How does a small protein hold on to a surface where greasy side chains lie among charged ones? The target, a SHOCT domain-containing protein from Flavobacteriaceae, offers hydrophobic and aromatic loops beside basic residues, and a charge-rich stretch near its C-terminus. Our 63-residue minibinder must cover nonpolar surface without stranding charges away from water.

Target sequence: MTVKLYLIITLIVLSISSSYGQNDFATVNIYRPKMMYGSGARHHFIINGEKVCTLKSGGHLEYKVFNSDSLTIGVYAVALGTRGKLTKYHVNVEKGNEYYFKVRPKFNSVLMEEIEEPVLEKKLDYRLVEKHTDKAESLTINIESKNAESNSKESNADKLRELKKLLDDGIITQEDFDKKKEELLREY

Starting binder: DEEGKKFFEYALSLAEKNPKVEIKEYVKEENRQVREFTYKDEDGDTVKEIYVLKDGKLTVIRL

Co-folded model of the target and the binder:
Amino acid sequence: MTVKLYLIITLIVLSISSSYGQNDFATVNIYRPKMMYGSGARHHFIINGEKVCTLKSGGHLEYKVFNSDSLTIGVYAVALGTRGKLTKYHVNVEKGNEYYFKVRPKFNSVLMEEIEEPVLEKKLDYRLVEKHTDKAESLTINIESKNAESNSKESNADKLRELKKLLDDGIITQEDFDKKKEELLREY
Amino acid sequence: DEEGKKFFEYALSLAEKNPKVEIKEYVKEENRQVREFTYKDEDGDTVKEIYVLKDGKLTVIRL
Repeated sequence: MTVKLYLIITLIVLSISSSYGQNDFATVNIYRPKMMYGSGARHHFIINGEKVCTLKSGGHLEYKVFNSDSLTIGVYAVALGTRGKLTKYHVNVEKGNEYYFKVRPKFNSVLMEEIEEPVLEKKLDYRLVEKHTDKAESLTINIESKNAESNSKESNADKLRELKKLLDDGIITQEDFDKKKEELLREY
Repeated sequence: DEEGKKFFEYALSLAEKNPKVEIKEYVKEENRQVREFTYKDEDGDTVKEIYVLKDGKLTVIRL
């Protein structure tokens, strides 16, 4: 009887210890996949009352949480020079765990939804990564490239067709067309 | 699509509320509308964004 009880207690303690022993932080990943519209807006993130970063279309925020078991993630978009609604999301975190979210524009707000695994789609530009933490000593920041705006292959083809028509209609200049065409083709 | 059309009209409503946004509209075909928005972004750079709604599909080009 007593030996079986010790084994049961030992198994429970080992399970708890294993769960707590991996890392002294939780990781929250927030992905902003590219879409056909809204790409000119920047999404501003405020976590636990502190401004953390902005994300461009295709961007990704990696946030390490050392000092809390919960986050209030505030997000708003700035589009056409106008700030949208600040929406707050409450997230509970456990050290050693990783969490994944995606965001998208929804009219005057930003919708955030939890997902089960990292976004591995070509709608992300992995060079646009914001790495942040609630650890006060430093922010390790990796903003890879400004010119990493990458649309899906189908979306870029649509943009090239519309770009040509805008030129033919006299809405944009040849200089505008040449610059944007080169940018879109480089992303192919 | 329905969401693209809603966003097209929403973008105009935003731009109209901001006097610092210059709006130009081009309508040359019944099923194609073009709106050009010129404004300063958060870095202070002048940006032109062109919204094209064609057959219910929204395409946005940022110059």

All structures and outcomes here are model predictions, and experiments might disagree. Mutations are always in the binder, and each design is compared with the reference, the best design so far.

## Design 1

Loop residue Val21 grazes target Leu80, Tyr39 in strand 2 packs against it, and Lys54 in strand 3 brushes target Glu162. Does Val21Ile/Tyr39Phe/Lys54Glu tend to improve or spoil binding?

Prediction: It improves it greatly, and this becomes the reference. Ile21, Phe39 and the unchanged Tyr51 now surround target Leu80, while Glu54 pairs with target Lys165 despite nearby Glu162. A more hydrophobic pocket for the leucine may explain the gain.

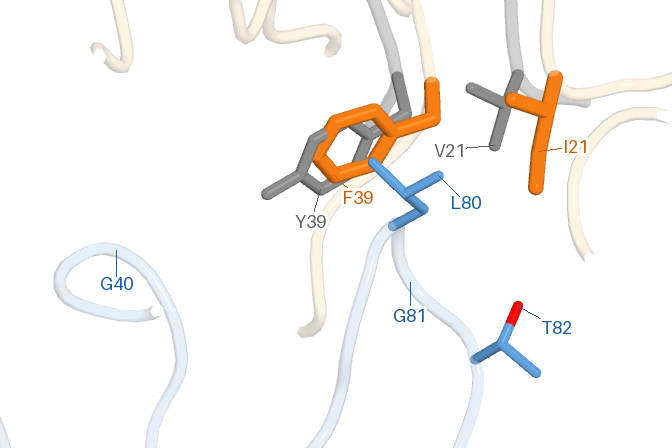
Tyr39Phe and Val21Ile near target Leu80 and Gly81, with old side chains gray, new ones orange and target residues blue. In every panel, a dashed line is a polar contact in that particular model; only those that persist from model to model count as bonds in the text.

## Design 2

Phe39 touches target Leu80 and Gly81. Loop residue Glu42 lies against target Arg42 and Val78 and hydrogen-bonds to His44. Is Phe39Met/Glu42Tyr worth synthesizing for tighter binding?

Prediction: No, it probably binds far worse. No reliable pose emerges. Losing either a rigid ring or a carboxylate beside basic residues could be responsible.

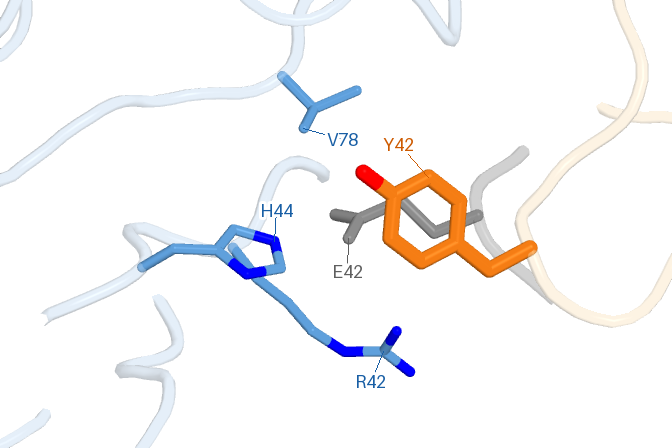
Glu42Tyr laid onto the reference pose, beside target Arg42, His44 and Val78.

## Design 3

Phe37 and Phe39, both in strand 2, press on target Leu80. Does Phe37Tyr/Phe39Met bind more tightly than the reference?

Prediction: No, binding is far weaker, and the binder cannot be placed with confidence. An added hydroxyl and a flexible chain may both suit the leucine poorly.

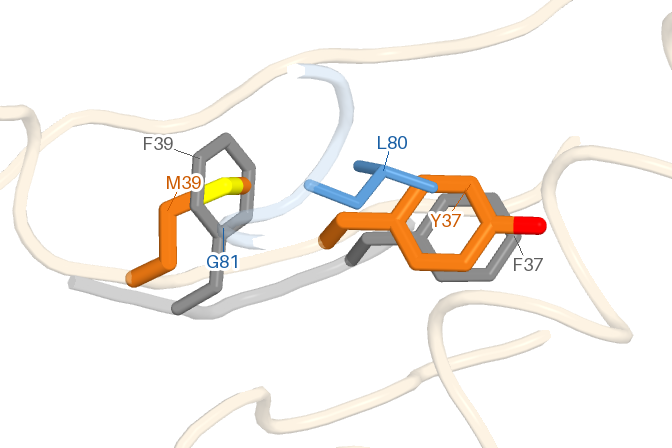
Phe39Met and Phe37Tyr near target Leu80 and Gly81.

## Design 4

Glu3 in the helix forms a salt bridge with target Arg104. In strand 3, Glu49 grazes target Gly40 and Leu80, and Glu54 pairs with Lys165. Does Glu3Trp/Glu49Ala/Glu54Asp help or hurt?

Prediction: It hurts binding. The pose shifts: Trp3 meets target Tyr37 and Phe107, Ala49 still grazes Leu80, and the shorter Asp54 has no steady partner. Aromatic packing apparently fails to offset the other changes, including the lost ion pairs.

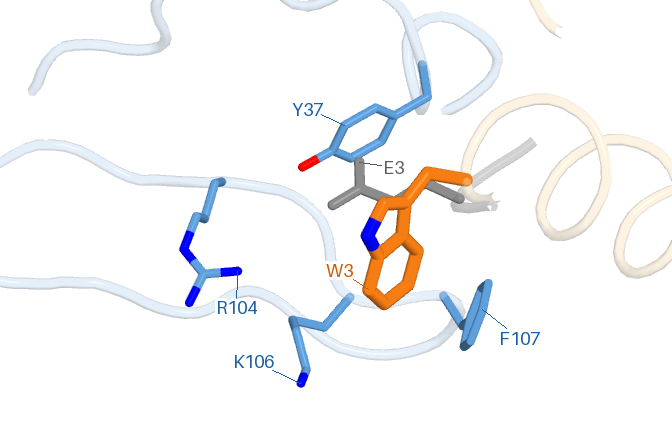
Glu3Trp among target Tyr37, Arg104, Lys106 and Phe107.

## Design 5

In strand 4, Val60 packs on target Tyr37 and shares a backbone hydrogen bond with Met36. Ile61 touches target Glu162, Leu163 and Lys180. Is Val60Ile/Ile61Trp worth making?

Prediction: No, it probably binds worse. Trp61 spreads further over the target's C-terminal stretch, but Ile60 loses the backbone bond. Added bulk may push the strand out of position.

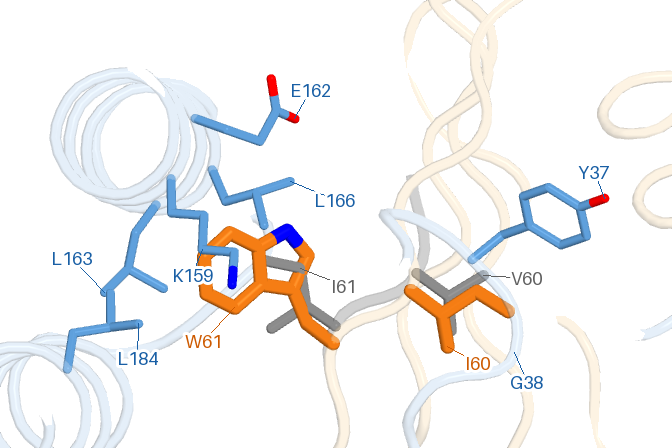
Ile61Trp and Val60Ile near target Tyr37, Glu162, Leu163 and Leu166.

## Design 6

Phe7 in the helix contacts target Tyr37 and Phe107, and Tyr26 in strand 1 contacts target Ile171. Does Phe7Leu/Tyr26Phe bind more tightly?

Prediction: No, binding is essentially unchanged, so the reference stays. Both replacements keep the same partners, suggesting that nonpolar bulk is enough here.

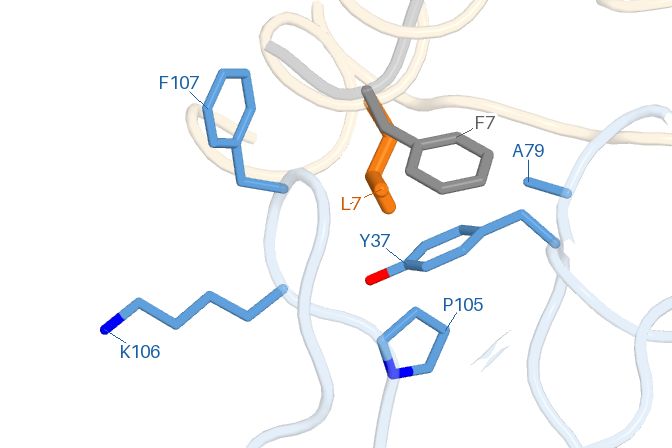
Phe7Leu near target Tyr37 and Phe107.

## Design 7

Tyr10 in the helix rests on target Phe107 and Asn108, Phe39 on target Leu80, and Thr59 in strand 4 on target Met36 and Glu162. Does Tyr10Arg/Phe39Tyr/Thr59Leu improve or spoil binding?

Prediction: It spoils it badly, leaving no trustworthy pose. Arginine may be a poor substitute for a ring on this generally basic face, though the design also reverses an earlier mutation.

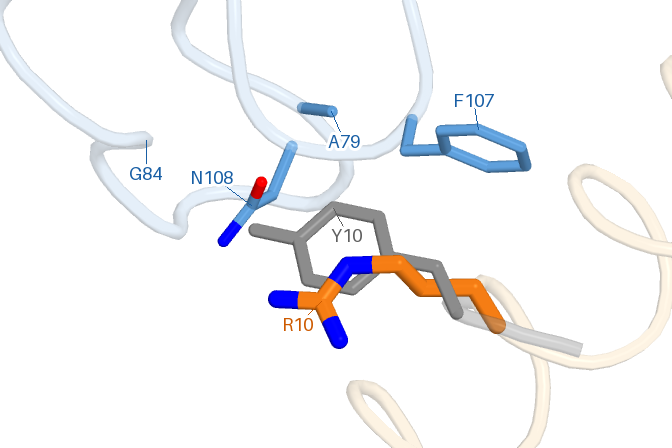
Tyr10Arg near target Phe107 and Asn108.

## Design 8

Tyr10 covers target Phe107 and Asn108, Glu42 bonds to target His44, and Ile50 in strand 3 touches target Leu166. Should we synthesize Tyr10Ser/Glu42Tyr/Ile50Met?

Prediction: No, it probably binds far worse. Met50 keeps its partner, but Ser10 reaches only target Phe107 and Tyr42 only target Val78. The lost ring and lost hydrogen bond are plausible causes.

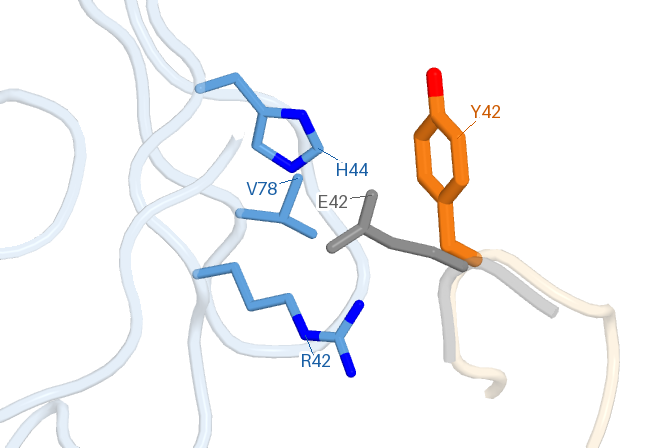
Glu42Tyr beside target Arg42, His44 and Val78.

## Design 9

Glu3 pairs with target Arg104. In strand 4, Leu58 packs on target Tyr37, and Arg62 hydrogen-bonds to the target's Gly40 backbone and to Lys180. Does Glu3Val/Leu58Tyr/Arg62Leu bind more tightly?

Prediction: No, binding is much weaker, with no dependable pose. Leucine's side chain cannot donate arginine's hydrogen bond, and tyrosine may crowd position 58.

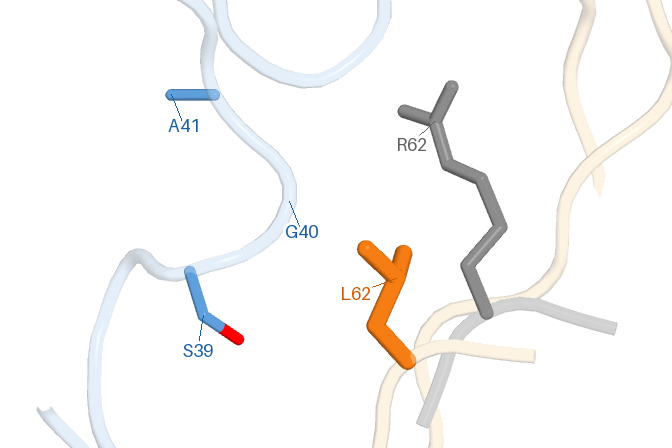
Arg62Leu near target Ser39, Gly40 and Ala41.

## Design 10

Gly4 in the helix just reaches target Tyr37, while Phe39 touches target Leu80 and Gly81. What does Gly4Asp/Phe39Tyr do to binding?

Prediction: It harms it severely, and the placement becomes uncertain. Aspartate may put charge where there is little room. The hydroxyl may cost something too, although the starting binder docks with Tyr39.

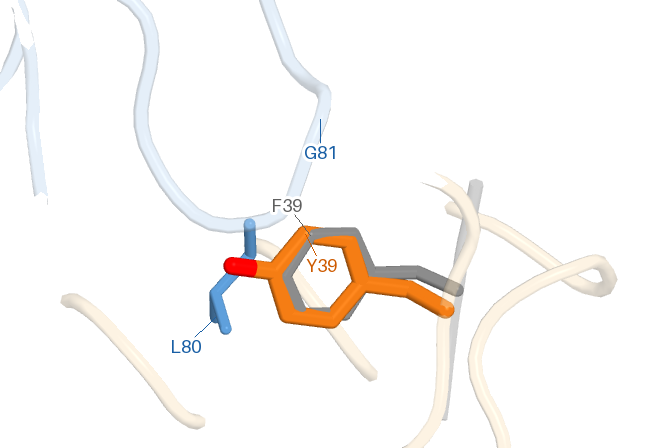
Phe39Tyr near target Leu80 and Gly81.

## Design 11

Glu42 bonds to target His44, Tyr51 in strand 3 packs on target Leu80, and Ile61 meets the target's C-terminal stretch. Is Glu42Gln/Tyr51Pro/Ile61Ala worth synthesizing?

Prediction: No, binding is probably far worse, and no convincing pose appears. Proline lacks the backbone NH needed for strand pairing, so it may disturb the sheet as well as uncover the leucine.

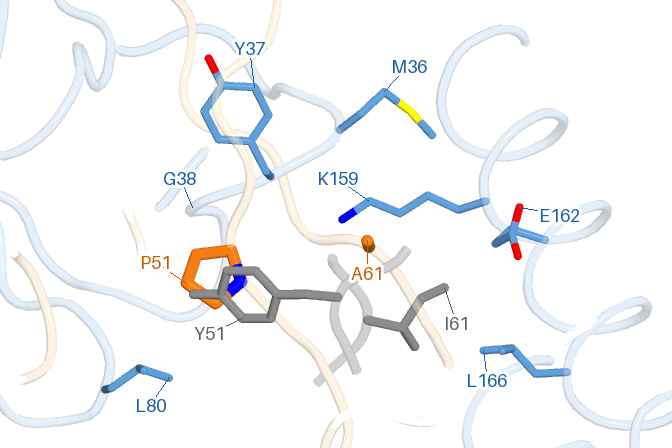
Ile61Ala and Tyr51Pro laid onto the reference pose, near target Leu80, Glu162 and Leu166.

## Design 12

Glu3 forms a salt bridge with target Arg104, and loop residue Asp43 forms one with target Arg42. Does Glu3Ile/Asp43Thr bind more tightly?

Prediction: No, it binds far more weakly and finds no reliable position. Removing both acids presumably weakens attraction to the arginines.

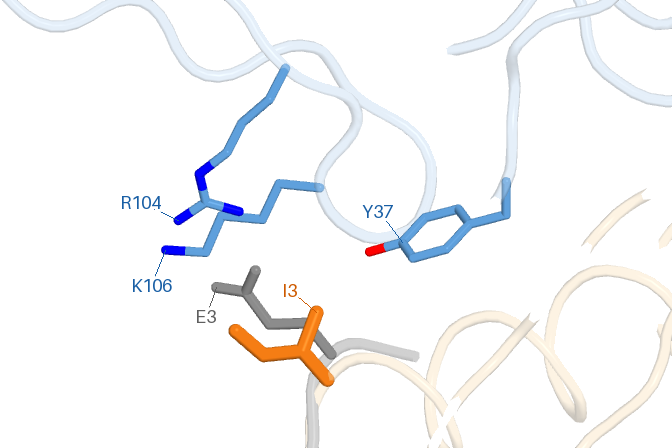
Glu3Ile laid onto the reference pose, near target Tyr37, Arg104 and Lys106.

## Design 13

Lys40 in strand 2 skims target Gly81, Glu42 sits by target Arg42 and His44, and Ile50 touches target Leu166. Does Lys40His/Glu42Trp/Ile50Trp improve or spoil binding?

Prediction: It spoils it greatly, and the pose is unresolved. Two large indoles may be hard to fit, and the carboxylate at 42 is again missing.

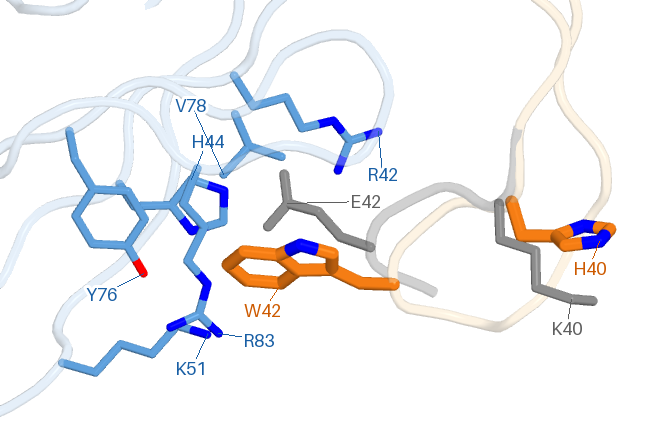
Glu42Trp and Lys40His near target Arg42, His44, Val78 and Arg83.

## Design 14

Val34 in strand 2 touches target Ile171, and Leu58 touches target Tyr37. Is Val34Ile/Leu58Lys worth making?

Prediction: No, it probably binds worse. Ile34 adds target Leu166 and Lys58 still reaches target Tyr37, but the binder's Thr59 and Val60 lose their hold on target Met36 and Tyr37. The new charge may loosen strand 4.

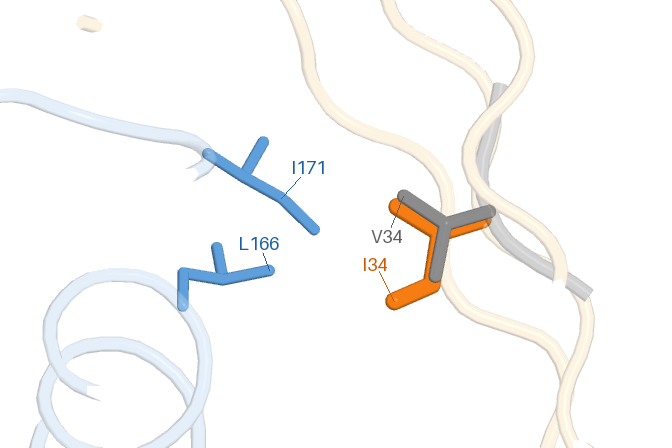
Val34Ile near target Leu166 and Ile171.

## Design 15

Glu3 pairs with target Arg104. Arg32 in strand 2 pairs with target Glu162 and Asp169, close to the like-charged Lys165. Does Glu3Thr/Arg32Tyr bind more tightly?

Prediction: No, binding is about the same, and we keep the reference. Thr3 touches target Lys106, while Tyr32 has no steady partner. These salt bridges seem dispensable, unless the mutations offset each other.

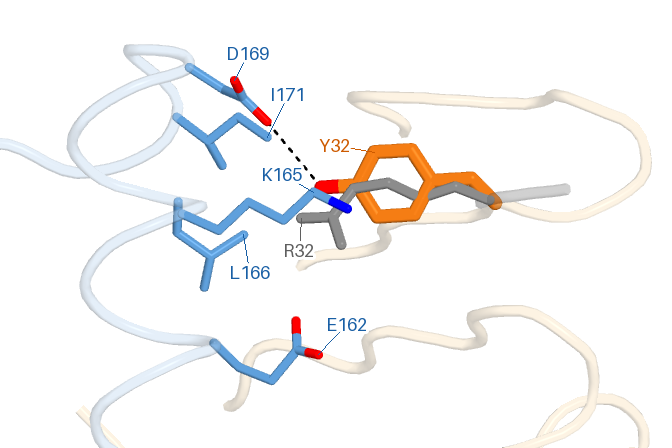
Arg32Tyr near target Glu162, Lys165 and Asp169.

## Design 16

Lys6 in the helix packs against target Phe107, and Ile50 against target Leu166. Does Lys6Glu/Ile50Arg help or hurt?

Prediction: It helps binding, and this becomes the reference. Yet Glu6 only grazes target Phe107, Arg50 has no steady partner, and the binder's Tyr26 and Arg32 release target Ile171 and Glu162. The contacts do not explain the gain. Perhaps glutamate suits the basic surroundings, or arginine discourages an unhelpful association with the C-terminal stretch.

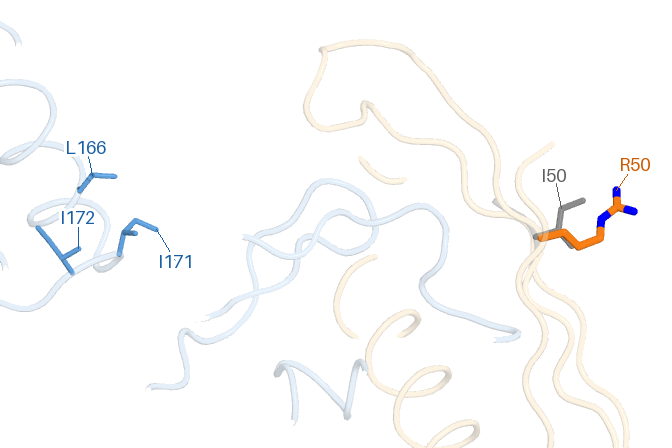
Ile50Arg near target Leu166, Ile171 and Ile172.

## Design 17

Glu42 still bonds to target His44 beside Arg42, and Leu58 still rests on target Tyr37. Should we synthesize Glu42Gln/Leu58Phe?

Prediction: No, it probably binds far worse, with no credible pose. Glutamine keeps glutamate's shape, so charge may matter at 42, but crowding at 58 could equally be responsible.

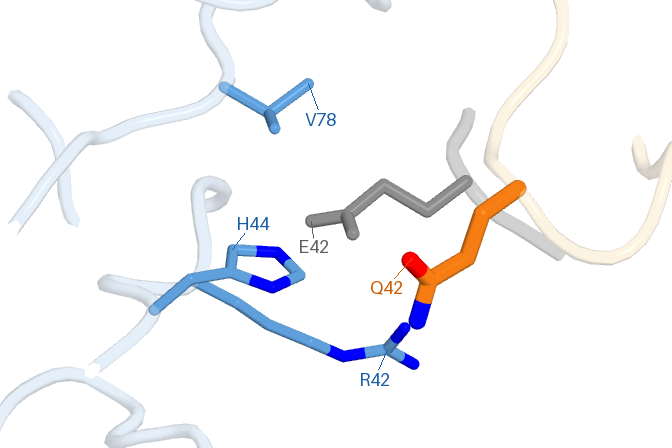
Glu42Gln laid onto the reference pose, beside target Arg42, His44 and Val78.

## Design 18

Val27 in strand 1, and Val47 and Arg50 in strand 3, make no steady target contacts. Does Val27Ile/Val47Ser/Arg50Ile bind more tightly?

Prediction: No, binding is far weaker. The pose shifts, with Ile27 meeting target Asp169, Ile50 regaining target Leu166, and Ser47 without a partner. The binder's Leu14 leaves target Leu80, so the C-terminal contacts may come at that pocket's expense. Serine could also weaken the sheet.

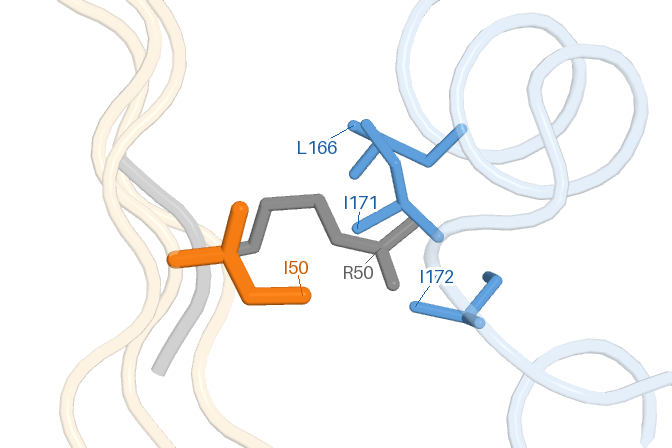
Arg50Ile near target Leu166, Ile171 and Ile172, with the earlier binder laid onto the new pose.

## What this target wants

The best overall is design 16, carrying Lys6Glu/Val21Ile/Tyr39Phe/Ile50Arg/Lys54Glu. It is predicted to bind far better than the starting binder, with a confidently modelled interface.

Final binder: DEEGKEFFEYALSLAEKNPKIEIKEYVKEENRQVREFTFKDEDGDTVKERYVLEDGKLTVIRL

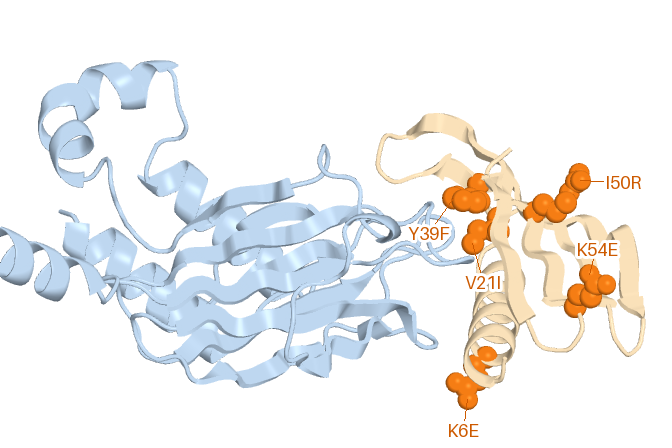
The final complex, with the target pale blue, the binder pale orange and side chains that differ from the start as orange spheres.

Every design changes several residues, so lessons about single positions are inferences. The predictions favor a hydrophobic pocket around target Leu80, built from the binder's Leu14, Ile21, Phe37, Phe39 and Tyr51. They also favor Tyr10 against target Phe107 and Asn108, and phenylalanine or leucine at 7 against target Tyr37.

In strand 4, the models prefer the modestly sized Leu58, Thr59 and Val60 along target Met36 and Tyr37, with Val60's backbone bond intact and Arg62 bonding to target Gly40. They favor acids at binder positions 42 and 43, facing target His44 and Arg42. Glu3 pairs with target Arg104, though threonine appears tolerable there. Glu6 and Arg50 are favored together, for reasons that remain unclear.

The predictions argue against replacing Phe39, Glu42 or Tyr10, putting a ring or charge at 58, or adding bulk to reach the target's C-terminal stretch, which the final modelled interface does without.